# Side-chain swaps in a minibinder for a bacterial 3'-5' exonuclease

The target is a bacterial 3'-5' exonuclease: MRKGRIICIDIETTGLDRIEDEILQVAIINGRGRTLYNSYIRPNTKRTWQQAEAINKINWQAVKDAPTIRHEKRKIERILKRAGLIVGYNLKAFDLPFMAAKGINTAVKAQICDVMLEFAPVAGEWDRERGGYKWKSLRFCADWYGYTNYKPHDALEDVRATLHCYYAMRKGGRR

The starting binder is: MYIPELTDEEEKEIYSQVRKLYGGKKNLTPEEEFLAVSYLYLKMRNPKYKNMTFEEFRKKYNQ

The predicted pose of the binder on its target:
Amino acid sequence: MRKGRIICIDIETTGLDRIEDEILQVAIINGRGRTLYNSYIRPNTKRTWQQAEAINKINWQAVKDAPTIRHEKRKIERILKRAGLIVGYNLKAFDLPFMAAKGINTAVKAQICDVMLEFAPVAGEWDRERGGYKWKSLRFCADWYGYTNYKPHDALEDVRATLHCYYAMRKGGRR
Amino acid sequence: MYIPELTDEEEKEIYSQVRKLYGGKKNLTPEEEFLAVSYLYLKMRNPKYKNMTFEEFRKKYNQ
Repeated sequence: MRKGRIICIDIETTGLDRIEDEILQVAIINGRGRTLYNSYIRPNTKRTWQQAEAINKINWQAVKDAPTIRHEKRKIERILKRAGLIVGYNLKAFDLPFMAAKGINTAVKAQICDVMLEFAPVAGEWDRERGGYKWKSLRFCADWYGYTNYKPHDALEDVRATLHCYYAMRKGGRR
Repeated sequence: MYIPELTDEEEKEIYSQVRKLYGGKKNLTPEEEFLAVSYLYLKMRNPKYKNMTFEEFRKKYNQ
């Protein structure tokens, strides 16, 4: 896959519930690390989200003057449609279904790589109660592959770290 | 990307219940697992979900 045909996506949200919660930020880079999209998103109804704010550091003041998801969705959809491969961290279970719930057309021909799912067996920590390998945080994965100066909970930084881990796994696997 | 911050105790408690929510089903997909983890996390932390059953939660996502 040519690096220009690869994209890496991260979203920040008001919470985990893709029906009740809303998107606060979308960040997309290509396989060369070039920013294709990075914008805050103004939520339609929510004005506070204390638990998510503690993690993502985004409050109402950061997003009150941002465009809405309705205004931005076509830009995002064009980027998704051009991609040959979409990379993310937990994106199969979180980012893509969340975006779809907000009206973004995610039914694209691109291959999907979820770095969290592929890294779990590389990290190798078996969870007997679950009957599978433990899911690891992006910080853990980034540390594993030597991504120094990682500043978590910044969507653009998260996509950069995720892309680094993607390439590192494909070159050498475990380490 | 938003992944819940869990203590070791919270993680153990949540994952001990995930398969039970699916009637003991083994080999859950990542999507099934994340849905169950999300439900248990929300039920634990958010009063809105305290009395919501897993089946009610699942139906929201399939409609």

All structures and binding effects here are computed estimates that experiments would still need to confirm.

## Y41->S

Is Y41->S favourable or unfavourable for binding? Unfavourable, by prediction. Y41, in the binder's second helix, rests against target L16. With serine, the binder has no reliable modelled placement, so the loss of that hydrophobic contact is only a plausible cause.

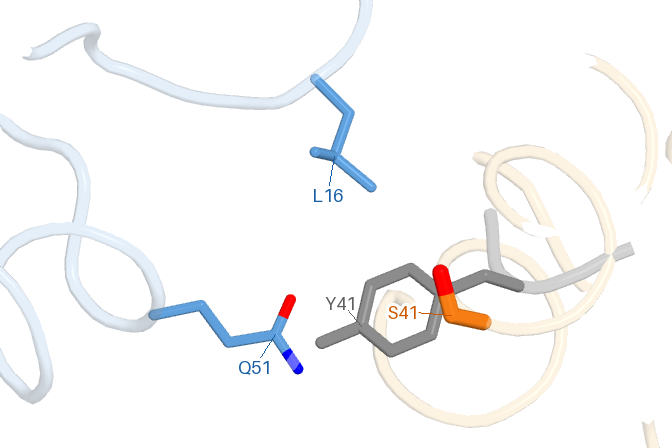
Y41->S near target L16 and Q51, with the old side chain gray, the new one orange and target residues blue. These views use one predicted model apiece and draw its polar contacts as dashes; a bond that most other predictions lack is treated as absent in the text.

## E11->Y

Does E11->Y weaken or strengthen binding? It is predicted to strengthen it. In the first helix, glutamate only grazes target K134, whereas tyrosine lies against both K134 and D127 and hydrogen-bonds to D127. A neutral ring with a hydroxyl probably suits this acidic neighbour better than another acid does.

Elsewhere, binder R19 gains a hydrogen bond to the backbone of target R130, while binder Y2 loses touch with target G15 and A52. This mutant becomes the parent sequence, the base for further swaps.

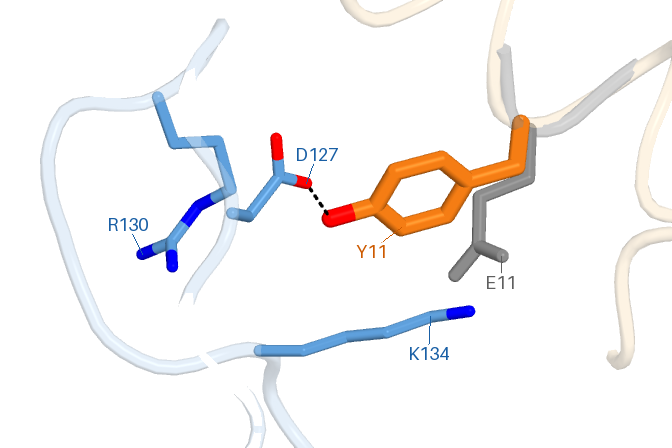
E11->Y beside target D127, R130 and K134.

## M1->K

In what direction, if any, would M1->K move binding? Predicted binding stays about level, so the parent sequence stands. At the binder's N-terminus, lysine forms salt bridges with target D10 and D95. However, binder Y2 loses contact with target F94, and binder I3 with target Y89 and N90, which may cancel the gain.

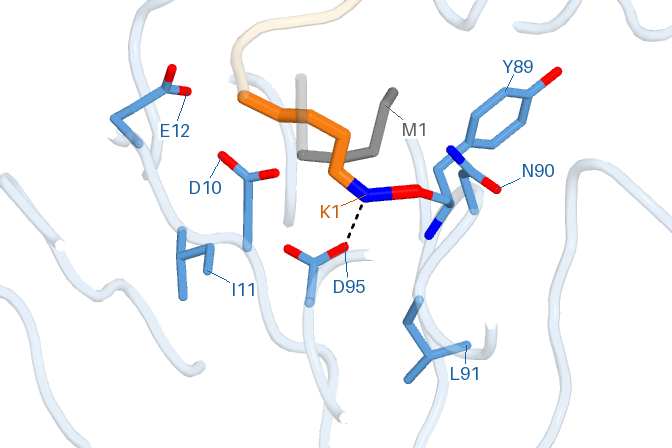
M1->K among target residues including D10, E12, Y89 and D95.

## R19->M

How would R19->M change the interaction? Little change is expected. The arginine, in the first helix, hydrogen-bonds to the backbone of target R130, while methionine merely brushes target E129. That bond seems dispensable, but the swap is not kept.

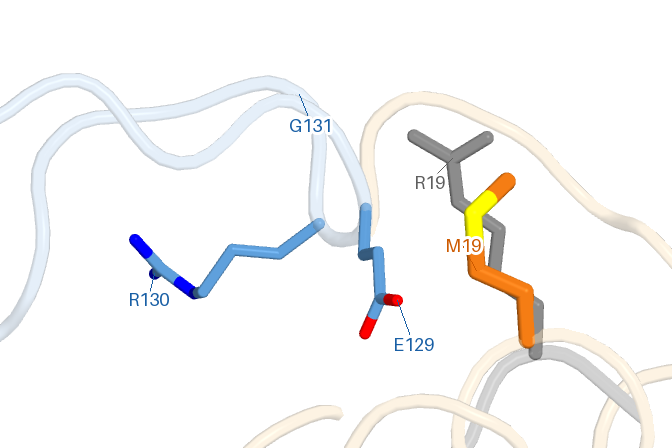
R19->M beside target E129, R130 and G131.

## Y61->M

Is Y61->M something I'd regret ordering? No, predicted binding improves. In the third helix, tyrosine hydrogen-bonds to target D17 and touches R18 and I19. Methionine nestles against all three, and its backbone hydrogen-bonds to R18, so a flexible chain may fit this loop better.

Among other shifts, binder K60 gains a salt bridge with target E20, while binder M1 and R19 lose hydrogen bonds to target D95 and R130, respectively. The swap joins the parent sequence.

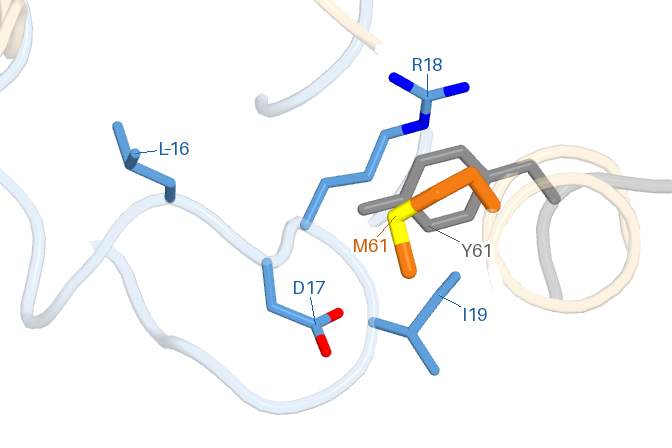
Y61->M along target L16, D17, R18 and I19.

## M61->Q

Is M61->Q favourable or unfavourable? Neither; it looks neutral in the prediction, and methionine stays. Glutamine keeps the backbone hydrogen bond to target R18 and trades packing against target D17 and I19 for a hydrogen bond to D17, apparently an even exchange.

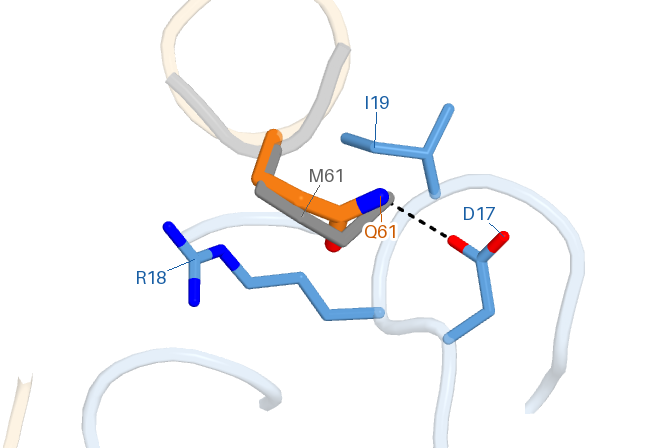
M61->Q beside target D17, R18 and I19.

## F34->L

Does F34->L weaken or strengthen binding? It weakens predicted binding sharply. From the second helix, phenylalanine spans target N90, A93, F94 and W135, but leucine reaches only A93 and F94. Hydrophobicity alone seems insufficient in a patch whose aromatic residues probably suit a broad, flat ring.

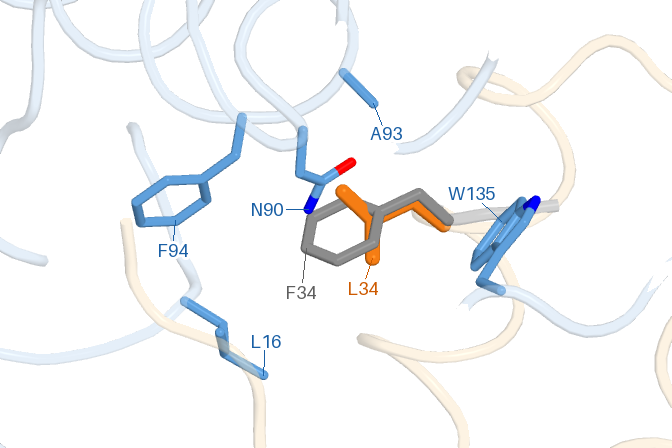
F34->L amid target L16, N90, A93, F94 and W135.

## M1->G

Which way, if any, would M1->G move binding? Upward, according to the prediction. Glycine gives up methionine's contact with target Y89 and its backbone bond to I11, but keeps a backbone hydrogen bond to target D10 and adds one to D95.

Binder Y2 loses target A52 yet gains a backbone bond to N90, and binder I3 now meets target Y89 and M116. Removing the side chain may let these neighbours settle in. The parent sequence takes on G1.

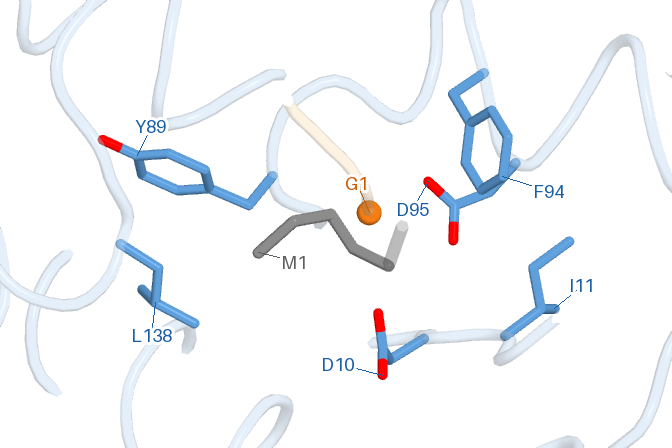
M1->G among target residues including D10, I11, Y89 and D95.

## M61->K

How would M61->K change the interaction? It is expected to weaken it. Lysine touches only target I19, losing methionine's contacts with D17 and R18, including the backbone hydrogen bond. Binder K60 also loses its salt bridge to target E20. Despite the nearby acids, another positive charge here appears to unsettle the fit.

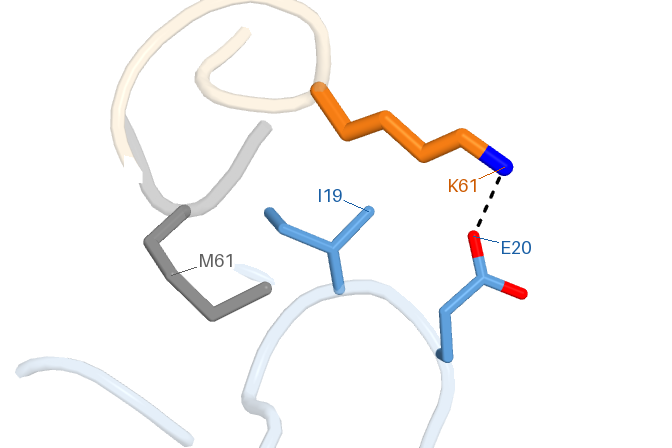
M61->K near target I19 and E20, with the old binder laid onto the new pose.

## M61->Q with G1 in place

Would I regret ordering M61->Q now that the parent sequence carries G1? Not really; computed binding is about the same, and methionine remains. As before, glutamine hydrogen-bonds to target D17 and preserves the backbone bond to R18, which may offset its reduced packing.

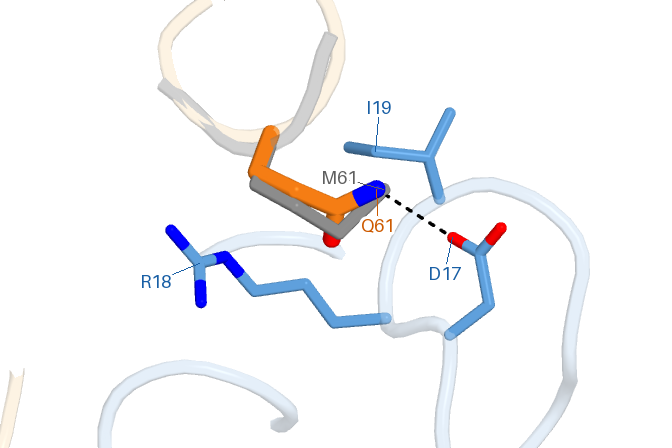
M61->Q next to target D17, R18 and I19.

## R19->K

Is R19->K favourable or unfavourable? It is predicted to be neutral, and arginine stays. Lysine makes the same hydrogen bond to the backbone of target R130. A new contact between binder E31 and target K92 brings no evident benefit.

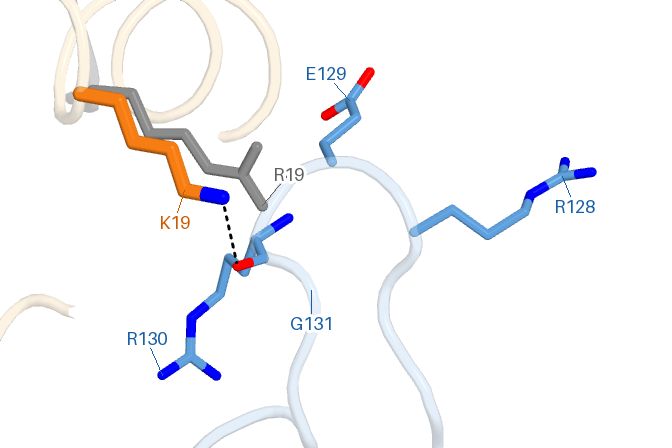
R19->K along target R128, E129, R130 and G131.

## Y15->E

Does Y15->E weaken or strengthen binding? It weakens modelled binding. This first-helix tyrosine leans on target R130, whereas glutamate puts a negative charge close to target D127. Binder Y11 also loses its hydrogen bond and packing with D127, so repulsion probably disturbs the neighbouring contacts too.

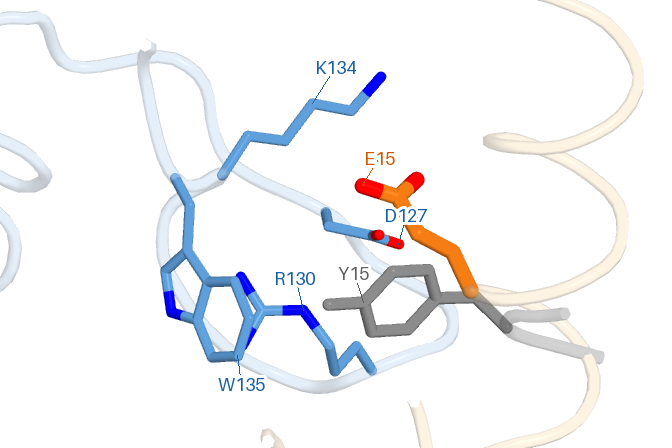
Y15->E near target D127, R130, K134 and W135.

## E5->S

In what direction, if any, would E5->S move binding? Predicted binding stays put, as does the parent sequence. Neither residue makes a lasting target contact from this binder loop, which likely explains the indifference.

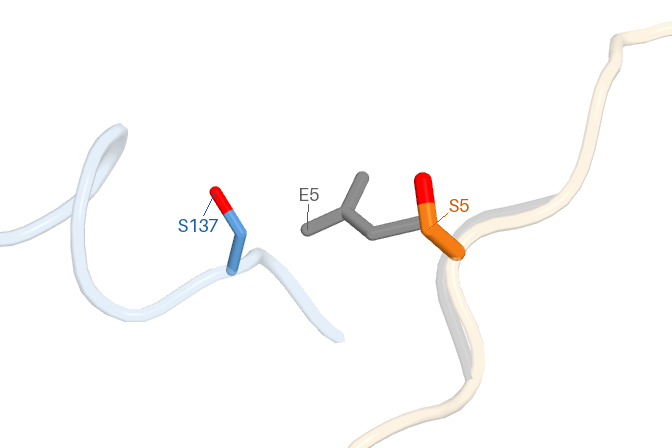
E5->S with target S137.

## L42->K

How would L42->K change the interaction? It would weaken it greatly, by prediction. Both side chains reach target L16 from the second helix, so the contacts don't explain the drop. One possibility is the cost of holding a charge against a hydrophobic surface.

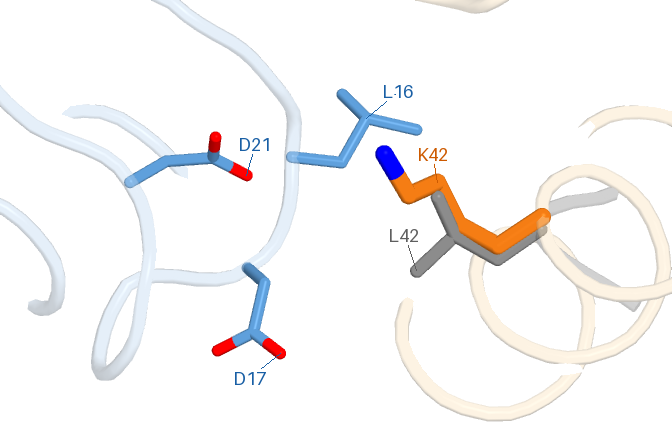
L42->K near target L16, D17 and D21.

## Y2->F

Is Y2->F an order I'd regret? Not really; predicted binding is essentially unchanged. In the binder's N-terminal loop, either ring sits against target L16, I55 and F94, with a backbone hydrogen bond to N90. The hydroxyl looks unnecessary, though the parent sequence keeps tyrosine.

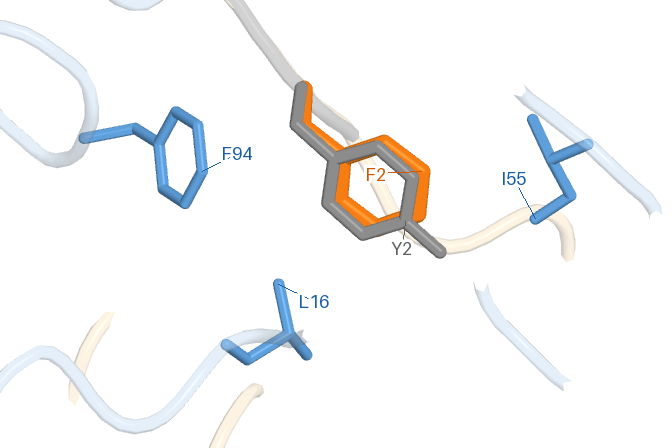
Y2->F among target L16, I55 and F94.

## K60->R

Is K60->R favourable or unfavourable? Neither, as computed, so lysine stays. Arginine maintains the third helix's salt bridges with target D17 and E20 but loses lysine's packing against I19 and E20. The charge seems to matter more than the shape.

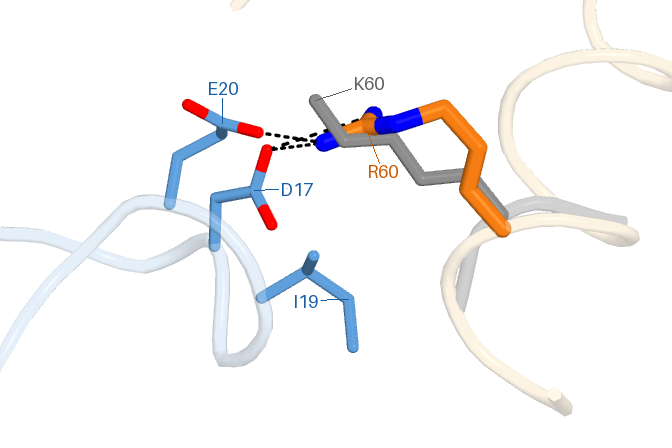
K60->R beside target D17, I19 and E20.

## F34->S

Does F34->S weaken or strengthen binding? Predicted binding becomes far weaker. In the current parent sequence, the ring contacts target L16, N90, A93, F94 and W135, while serine only skims A93 and W135. Binder E31 also loses touch with target A93. Together with the leucine mutant, this suggests the site needs a large aromatic side chain.

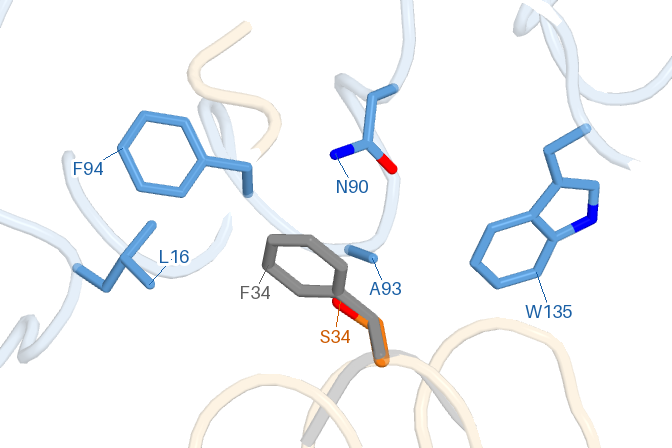
F34->S amid target L16, N90, A93, F94 and W135.

## L42->D

Which way, if any, would L42->D move binding? Downward, in the prediction. Leucine presses against target L16, but aspartate scarcely reaches L16 or the acidic D17. Binder N62 also loses a hydrogen bond to target R18. Since both charges fare poorly here, the position probably prefers a nonpolar residue.

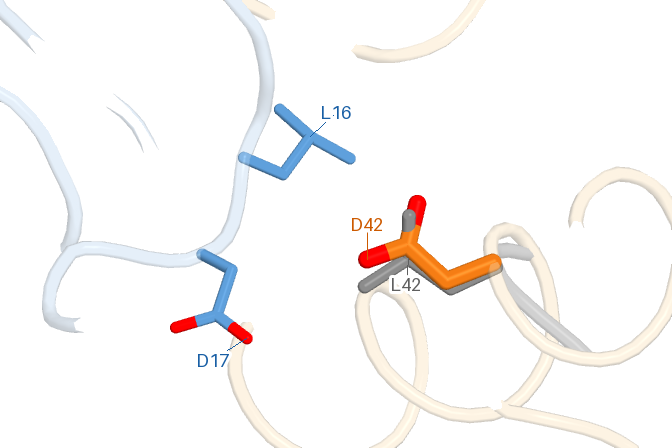
L42->D beside target L16 and D17.

## M61->F

How would M61->F change the interaction? It is predicted to weaken it. Phenylalanine still contacts target D17, R18 and I19, but both its backbone and binder N62 lose their hydrogen bonds to R18. Methionine and glutamine make that backbone bond, while tyrosine, lysine and phenylalanine do not, so it may be what separates them.

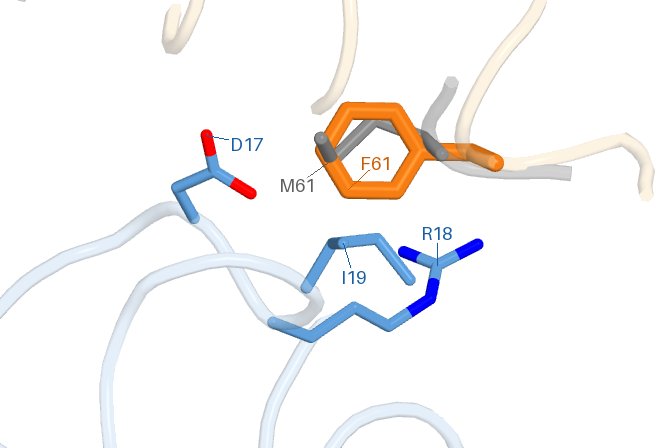
M61->F beside target D17, R18 and I19.

## The combined swaps: M1->G, E11->Y and Y61->M

The best design overall carries these three swaps. It is predicted to bind far better than the starting binder, and its interface is modelled with confidence.

Its sequence is: GYIPELTDEEYKEIYSQVRKLYGGKKNLTPEEEFLAVSYLYLKMRNPKYKNMTFEEFRKKMNQ

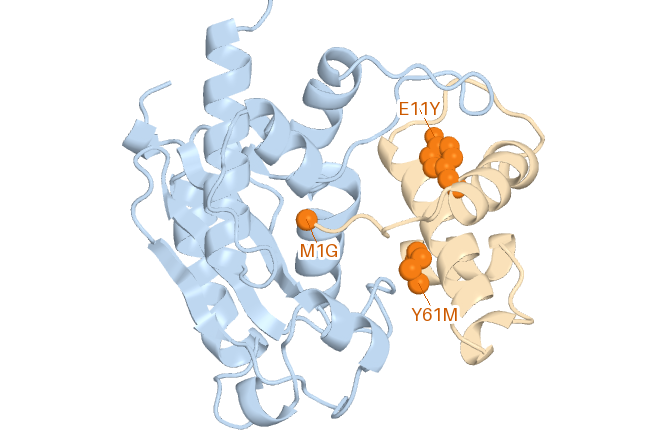
The final complex, with the target pale blue, the binder pale orange and side chains that differ from the start as orange spheres.

## What this target wants from a binder

The predictions favour a hydrophobic centre. Binder F34 spreads its ring over target L16, N90, A93, F94 and W135, while binder Y41 and L42 also cover L16. At binder position 2, tyrosine and phenylalanine serve about equally.

Around that centre, they favour glycine at binder position 1, with its backbone bonded to target D10 and D95, and tyrosines at binder positions 11 and 15, facing the target loop that holds D127, R130 and K134. Along target D17 to E20, either lysine or arginine suits binder position 60. Position 61 does best with flexible, uncharged methionine or glutamine, both of which preserve the backbone bond to target R18. Binder positions 5 and 19 tolerate the swaps tried.

The largest predicted penalties come from shrinking binder F34 or placing lysine at position 42. The predictions also argue against aspartate at 42, serine at 41, glutamate at 15, and lysine or an aromatic ring at 61.